Substitutions in a minibinder against an ArnR1-like protein

The target was an ArnR1-like winged helix-turn-helix domain-containing protein from unclassified Candidatus Bathyarchaeota, possibly just one domain of it.

Target sequence: MNRLLKLYRWRETCVHRNVSESFPSSSEKRSRIRLCLDVLRTISRGVAKPTNIMYRSNLSWGTLMRILDLLTEEGLVEFEIIGKRKIYRITRKGLDTLEYYRKIEEIFMSIE

Starting binder sequence: MNKKEEIKEKIARYKKKLREFEDAFFERAGRFFEERLEARKKKKKKDEGEGGWFFAFLKAMDKIAKRKFKKPKKKLKKLKKLLKKLLKD

Predicted starting complex, target first:
Amino acid sequence: MNRLLKLYRWRETCVHRNVSESFPSSSEKRSRIRLCLDVLRTISRGVAKPTNIMYRSNLSWGTLMRILDLLTEEGLVEFEIIGKRKIYRITRKGLDTLEYYRKIEEIFMSIE
Amino acid sequence: MNKKEEIKEKIARYKKKLREFEDAFFERAGRFFEERLEARKKKKKKDEGEGGWFFAFLKAMDKIAKRKFKKPKKKLKKLKKLLKKLLKD
């Protein structure tokens, strides 16, 4: 029922520690769910060509293709083939999903 | 230290805690998301393909975020009101 409620944890990284060993911290990398939602939002703003989506999202081609496949499978985006290109657009379900993402973002932005 | 600066410091500390909470919330949500993706891969050939789990996942995230932040939002509002009152003088 709601492991999300109980499973957050504090990670205190000692900032006084020598950082000559560069490890990406888990709090600094964007999770896959955030990448998916950011791609979905990019498409909702009218960015339809995969190469343009890739540049706007700062993703590798392979990662973007996996995200687009997931979003398509979930019915959040759809595409048409025009010439040799897939041209993406958001669906109604995709817009509804983004509405929940926007509400979540607003919760944390109101902290300011 | 005067009262206004004391309240500003409380607000700053409270905002920092809430930001840490946001980071933890998305980190935990991301782990659940990855677990769900792995489970779907293993069951891909049997699933009936109603592609609603992503939407439902976001809807659940929204509910959890609202519930967890209800109390902290009220406290932050009270502190901001107190500061505003003190700044009038």

Every structure and binding outcome here is a computed prediction, not a measurement.

Trial 1. Seemingly, the G51S/L58I variant had higher predicted affinity than the starting design. In the binder's second helix, L58 had packed against target L37, T97 and Y101; I58 kept these and added I33 and Y100. Branched isoleucine may have fitted this largely hydrophobic patch better. Loop residue 51 only grazed the target before and after, but the pose shifted, so credit could not be assigned. The variant became the incumbent.

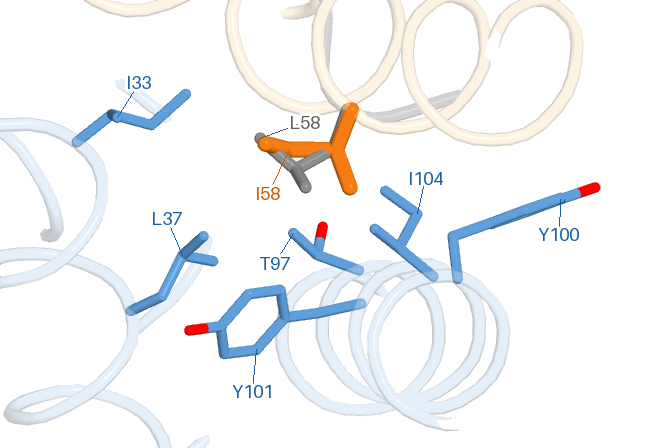
L58I beside target I33, L37, T97, Y100 and Y101, with the old side chain gray, the new one orange and target residues blue. Dashes in these pictures mark polar contacts in a single prediction; the text follows the consensus of the predictions, so the two can differ.

Trial 2. When we introduced A24L and K59G, we saw far looser predicted binding. Binder A24, in the first helix, had made no lasting contact, whereas K59, in the second, had rested on target Y100. Glycine removes that side chain and tends to destabilize helices, a plausible cause, although the variant gave no reliable pose to inspect. The incumbent stayed.

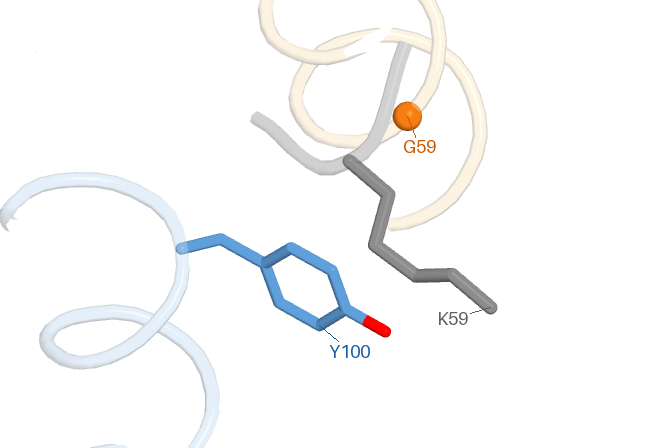
K59G beside target Y100.

Trial 3. The verdict on G30D with E48P was improved predicted binding. In the binder's first helix, G30 had only brushed target S31 and I33; D30 packed against S31 and hydrogen-bonded to it, as suits a carboxylate beside a hydroxyl. Loop position 48 made no lasting contact either way, though proline could have stiffened the loop. Both substitutions were carried forward.

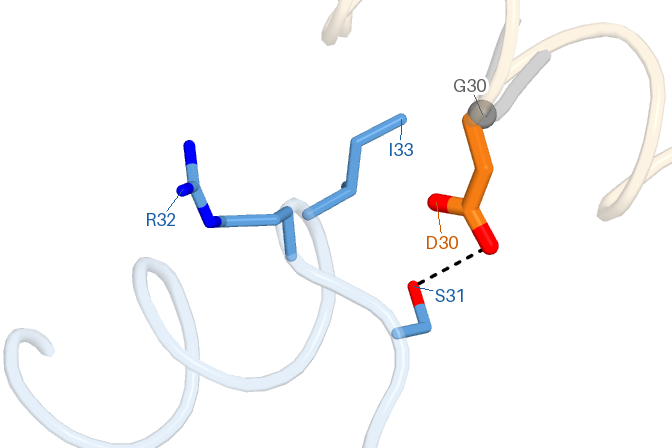
G30D near target S31, R32 and I33.

Trial 4. The K66E/F69V variant appeared to have higher predicted affinity than the incumbent. Both positions lay in the binder's second helix. K66 had sat near the like-charged target K103, and E66 removed that potential repulsion while still packing on I107. The smaller V69 also kept I107, but gave up the phenylalanine's contact with F108 as the pose moved. Charge relief may have outweighed the lost packing, although neither substitution was tested alone. This became the incumbent.

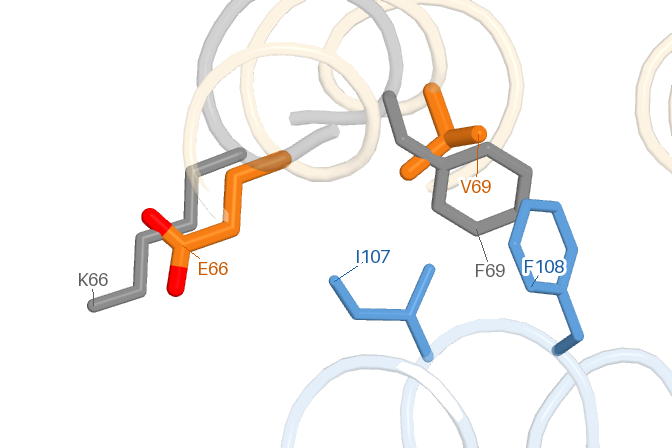
F69V and K66E near target I107 and F108.

Trial 5. Introducing E20D and F57L left predicted binding about steady. Binder position 20, in the first helix, had no persistent target contact with either acid. In the second helix, F57 had packed on target I33, while L57 merely skimmed I33 and L4. The ring thus seemed dispensable here, but the incumbent was retained.

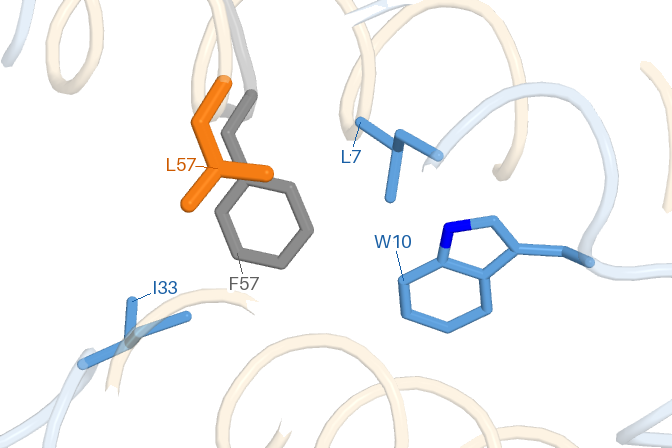
F57L near target L7, W10 and I33.

Trial 6. For D23N with I58L, the verdict was greatly reduced predicted binding. Binder position 23, in the first helix, stayed clear of the target. Restoring leucine at 58 traded target Y100 for L37, and in the shifted pose binder F54 lost target C36 and L70. Together with trial 1, this suggested a preference for isoleucine, though D23N may have contributed. The incumbent stood.

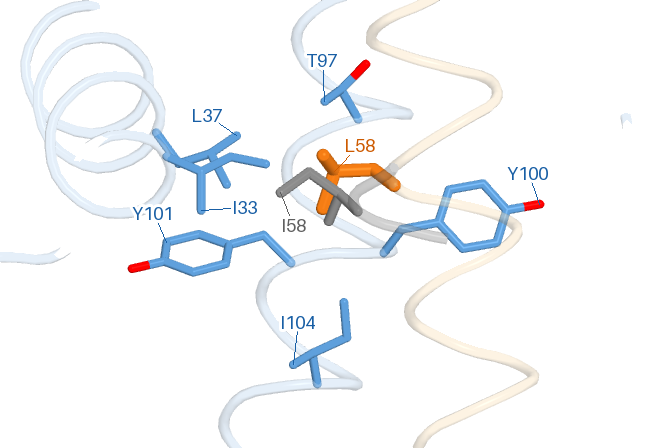
I58L among target L37, T97, Y100 and Y101.

Trial 7. The D23S/F54L variant's predicted affinity seemed about the same as the incumbent's. Binder position 23 again made no lasting contact. F54, early in the second helix, had nestled among target C36, L37, L70, E74, L76 and T97. L54 packed only on E74 and L76 but kept the backbone hydrogen bond to E74. New packing elsewhere, including binder F33 on target L70, may have compensated. Neither substitution was kept.

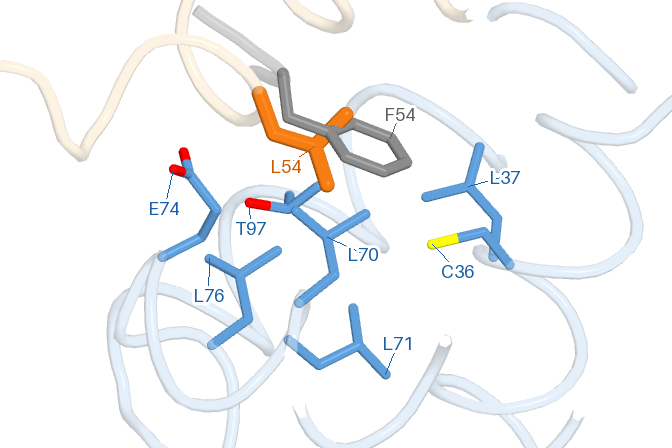
F54L among target C36, L37, L70, E74, L76 and T97.

Trial 8. With W53F, F54E and L76N introduced together, we saw much looser predicted binding. All lay in the binder's second helix. W53 had hydrogen-bonded to target E74, which a phenylalanine side chain cannot do, and binder L76 had only grazed target I111. F54E offered a negative charge to a mostly hydrophobic pocket bordered by the acidic E74. That was a likely culprit, but no dependable pose emerged, and the incumbent remained.

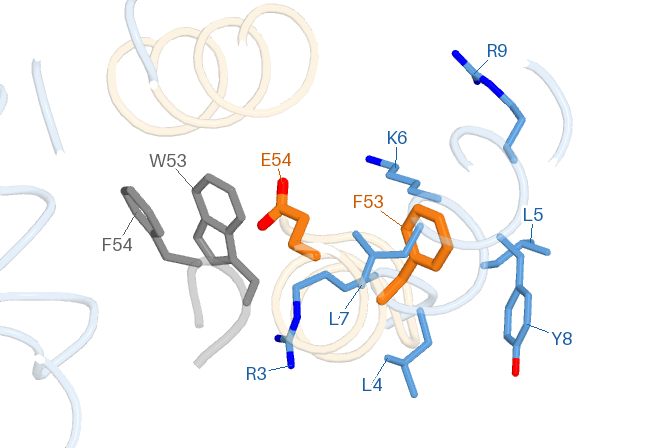
F54E and W53F, with target residues R3 through R9 drawn.

Trial 9. The verdict on E20D with D47V was essentially unchanged predicted binding. Binder position 20 again stayed off the target, and in the loop V47 just brushed target E73 where D47 had made no lasting contact. The pose shifted, with gains and losses elsewhere that apparently balanced. The incumbent was kept.

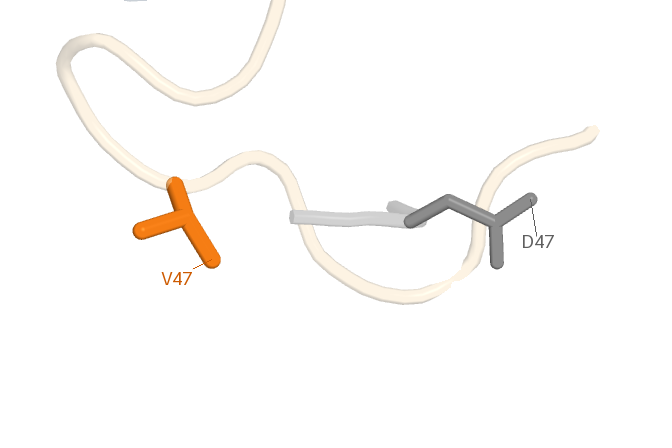
D47V, with no target residue close enough to be drawn.

Trial 10. Predicted affinity for the E34M/K59E variant seemed lower than for the incumbent. In the binder's first helix, E34 had formed a salt bridge with target R32; uncharged M34 could only pack against it. E59 kept the lysine's packing on target Y100 and added a hydrogen bond. The lost salt bridge may have mattered more, as may binder D30's lost hydrogen bond to target S31. Both substitutions were discarded.

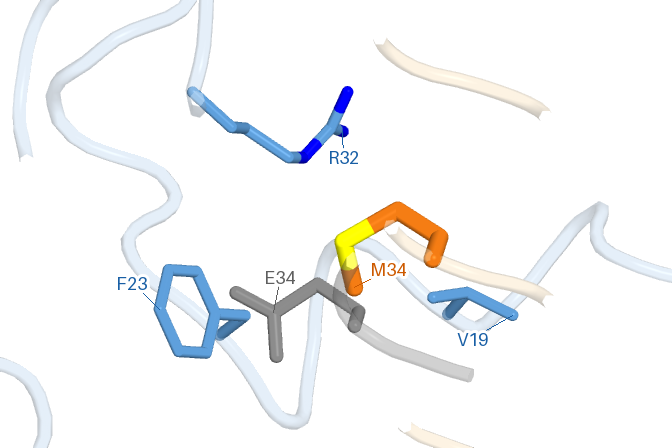
E34M near target V19, F23 and R32.

Trial 11. Introducing E50Q and D62G gave looser predicted binding. In the binder's loop, Q50 skimmed target E73, where E50 had no persistent contact. In the second helix, D62 had packed against target Y100, K103 and I104, whereas G62 scarcely reached I104 and I107. As in trial 2, a helical glycine may have cost both packing and stability. The incumbent held.

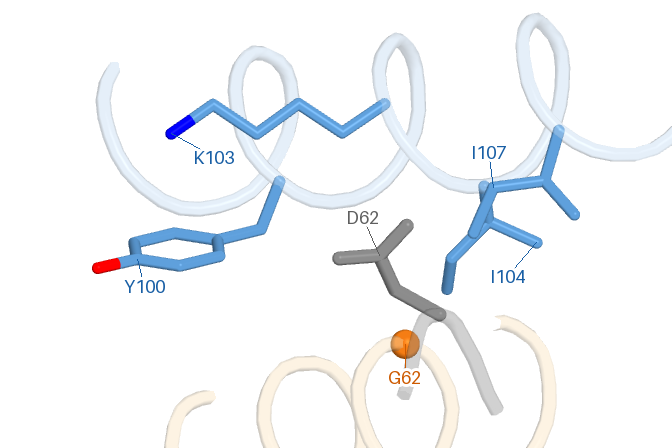
D62G near target Y100, K103, I104 and I107.

Trial 12. On F54H with A60T, the verdict was sharply reduced predicted binding. Binder A60, in the second helix, had no regular target contact, while F54 had filled the pocket around target L37, L70 and L76. No trustworthy pose was obtained. With leucine tolerated and both glutamate and histidine accompanying large losses, the pocket seemed to favor hydrophobicity over a ring as such, although threonine could also have weakened the helix. The incumbent stayed.

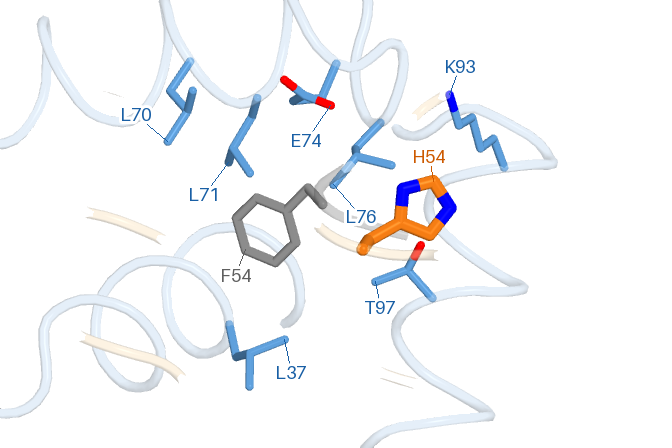
F54H near target L37, L70, E74, L76 and T97.

Trial 13. The R28P/R40K variant seemingly had far lower predicted affinity than the incumbent. Both sites were in the binder's first helix. K40 preserved the arginine's salt bridge to target E73 but lost its packing on L70. P28 touched target W10, where R28 had made no lasting contact. These modest changes hardly explained so large a drop; proline, which lacks a backbone NH, may have distorted the helix. The variant was dropped.

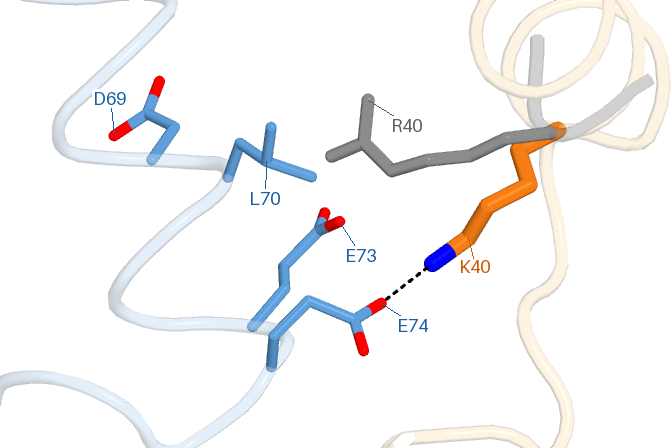
R40K near target D69, L70, E73 and E74.

Trial 14. When we introduced K15H and A65L, predicted binding became much looser. Binder K15, in the first helix, had only skimmed target I111 and E112; H15 packed on I111 and hydrogen-bonded to its backbone. In the second helix, L65 added target I104 to alanine's contact with F108. However, the pose shifted and binder F25 and F26 both lost target F108, suggesting that the bulkier leucine crowded them out. The incumbent remained.

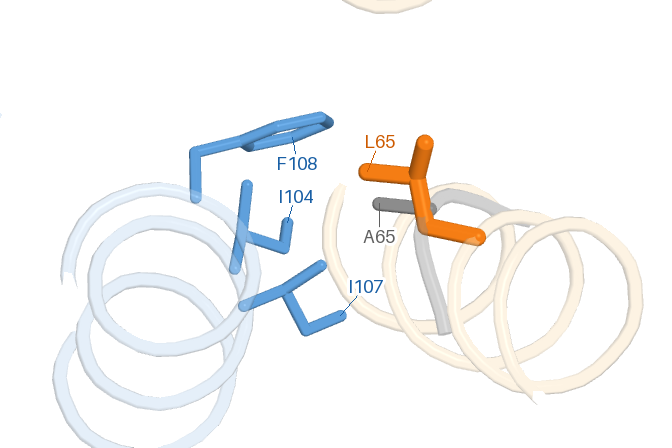
A65L beside target I104, I107 and F108.

Trial 15. The verdict on L37E, D47K and K80R was improved predicted binding. In the binder's first helix, E37 gave up leucine's packing on target R32, while in the loop K47 newly grazed target E73. Late in the second helix, K80 had hardly reached target I111 and E112, but R80 hydrogen-bonded to the backbone of S110, I111 and E112. Arginine's guanidinium suits the exposed carbonyls at a helix end. The pose also shifted, bringing binder L18 onto target I107 and S110 and binder F21 onto target I104. No substitution could be credited alone, and all were carried forward.

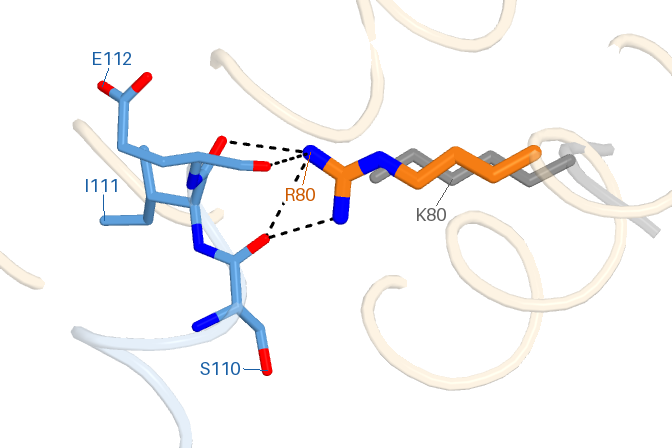
K80R beside target S110, I111 and E112.

Trial 16. The E27V/F55L variant appeared to have lower predicted affinity than the incumbent. In the binder's first helix, V27 gained packing on target P24, where E27 had none. In the second, F55 had lain across target K93, D96, T97 and Y100; L55 lost K93, and binder F54 lost target I33 as the pose moved. The broader ring may have covered this surface better. The incumbent stood.

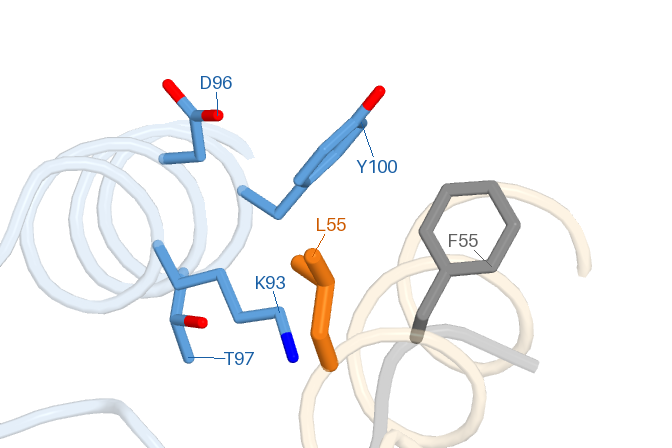
F55L near target K93, D96, T97 and Y100.

The best design overall came from trial 15 and was predicted to bind far better than the starting design, with a confidently modelled interface. It carried G30D, L37E, D47K, E48P, G51S, L58I, K66E, F69V and K80R.

Final binder sequence: MNKKEEIKEKIARYKKKLREFEDAFFERADRFFEEREEARKKKKKKKPGESGWFFAFIKAMDKIAERKVKKPKKKLKKLRKLLKKLLKD

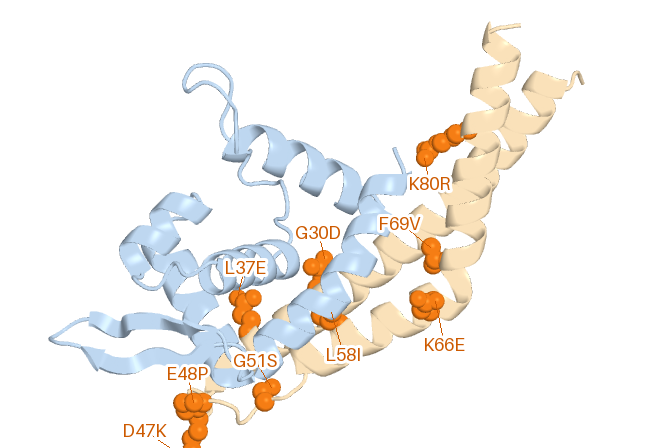
The whole final complex, with the target pale blue, the binder pale orange and side chains that differ from the start as orange spheres.

The predictions favored a hydrophobic core, with the caveat that substitutions were always tested in combination. Binder position 54 called for a nonpolar side chain, phenylalanine or leucine, in the pocket around target L37, L70 and L76. Binder F55 and I58 were preferred against target T97 and Y100, flanked by K59 and D62. Binder L18, F21, F25, F26 and F33 covered the stretch formed by target I33, I104, I107, F108 and I111.

At the rim, the models favored complementary polar groups: binder R80 at the target's C-terminal backbone, R19 with target E112, R36 with target E73, K73 with target E106, and backbone hydrogen bonds from the binder's loop and the start of its second helix to target T72, E73 and E74. The predictions argued against polar or charged residues at binder position 54, glycine at 59 or 62, proline within the first helix, extra bulk at 65, and a positive charge at 66 beside target K103.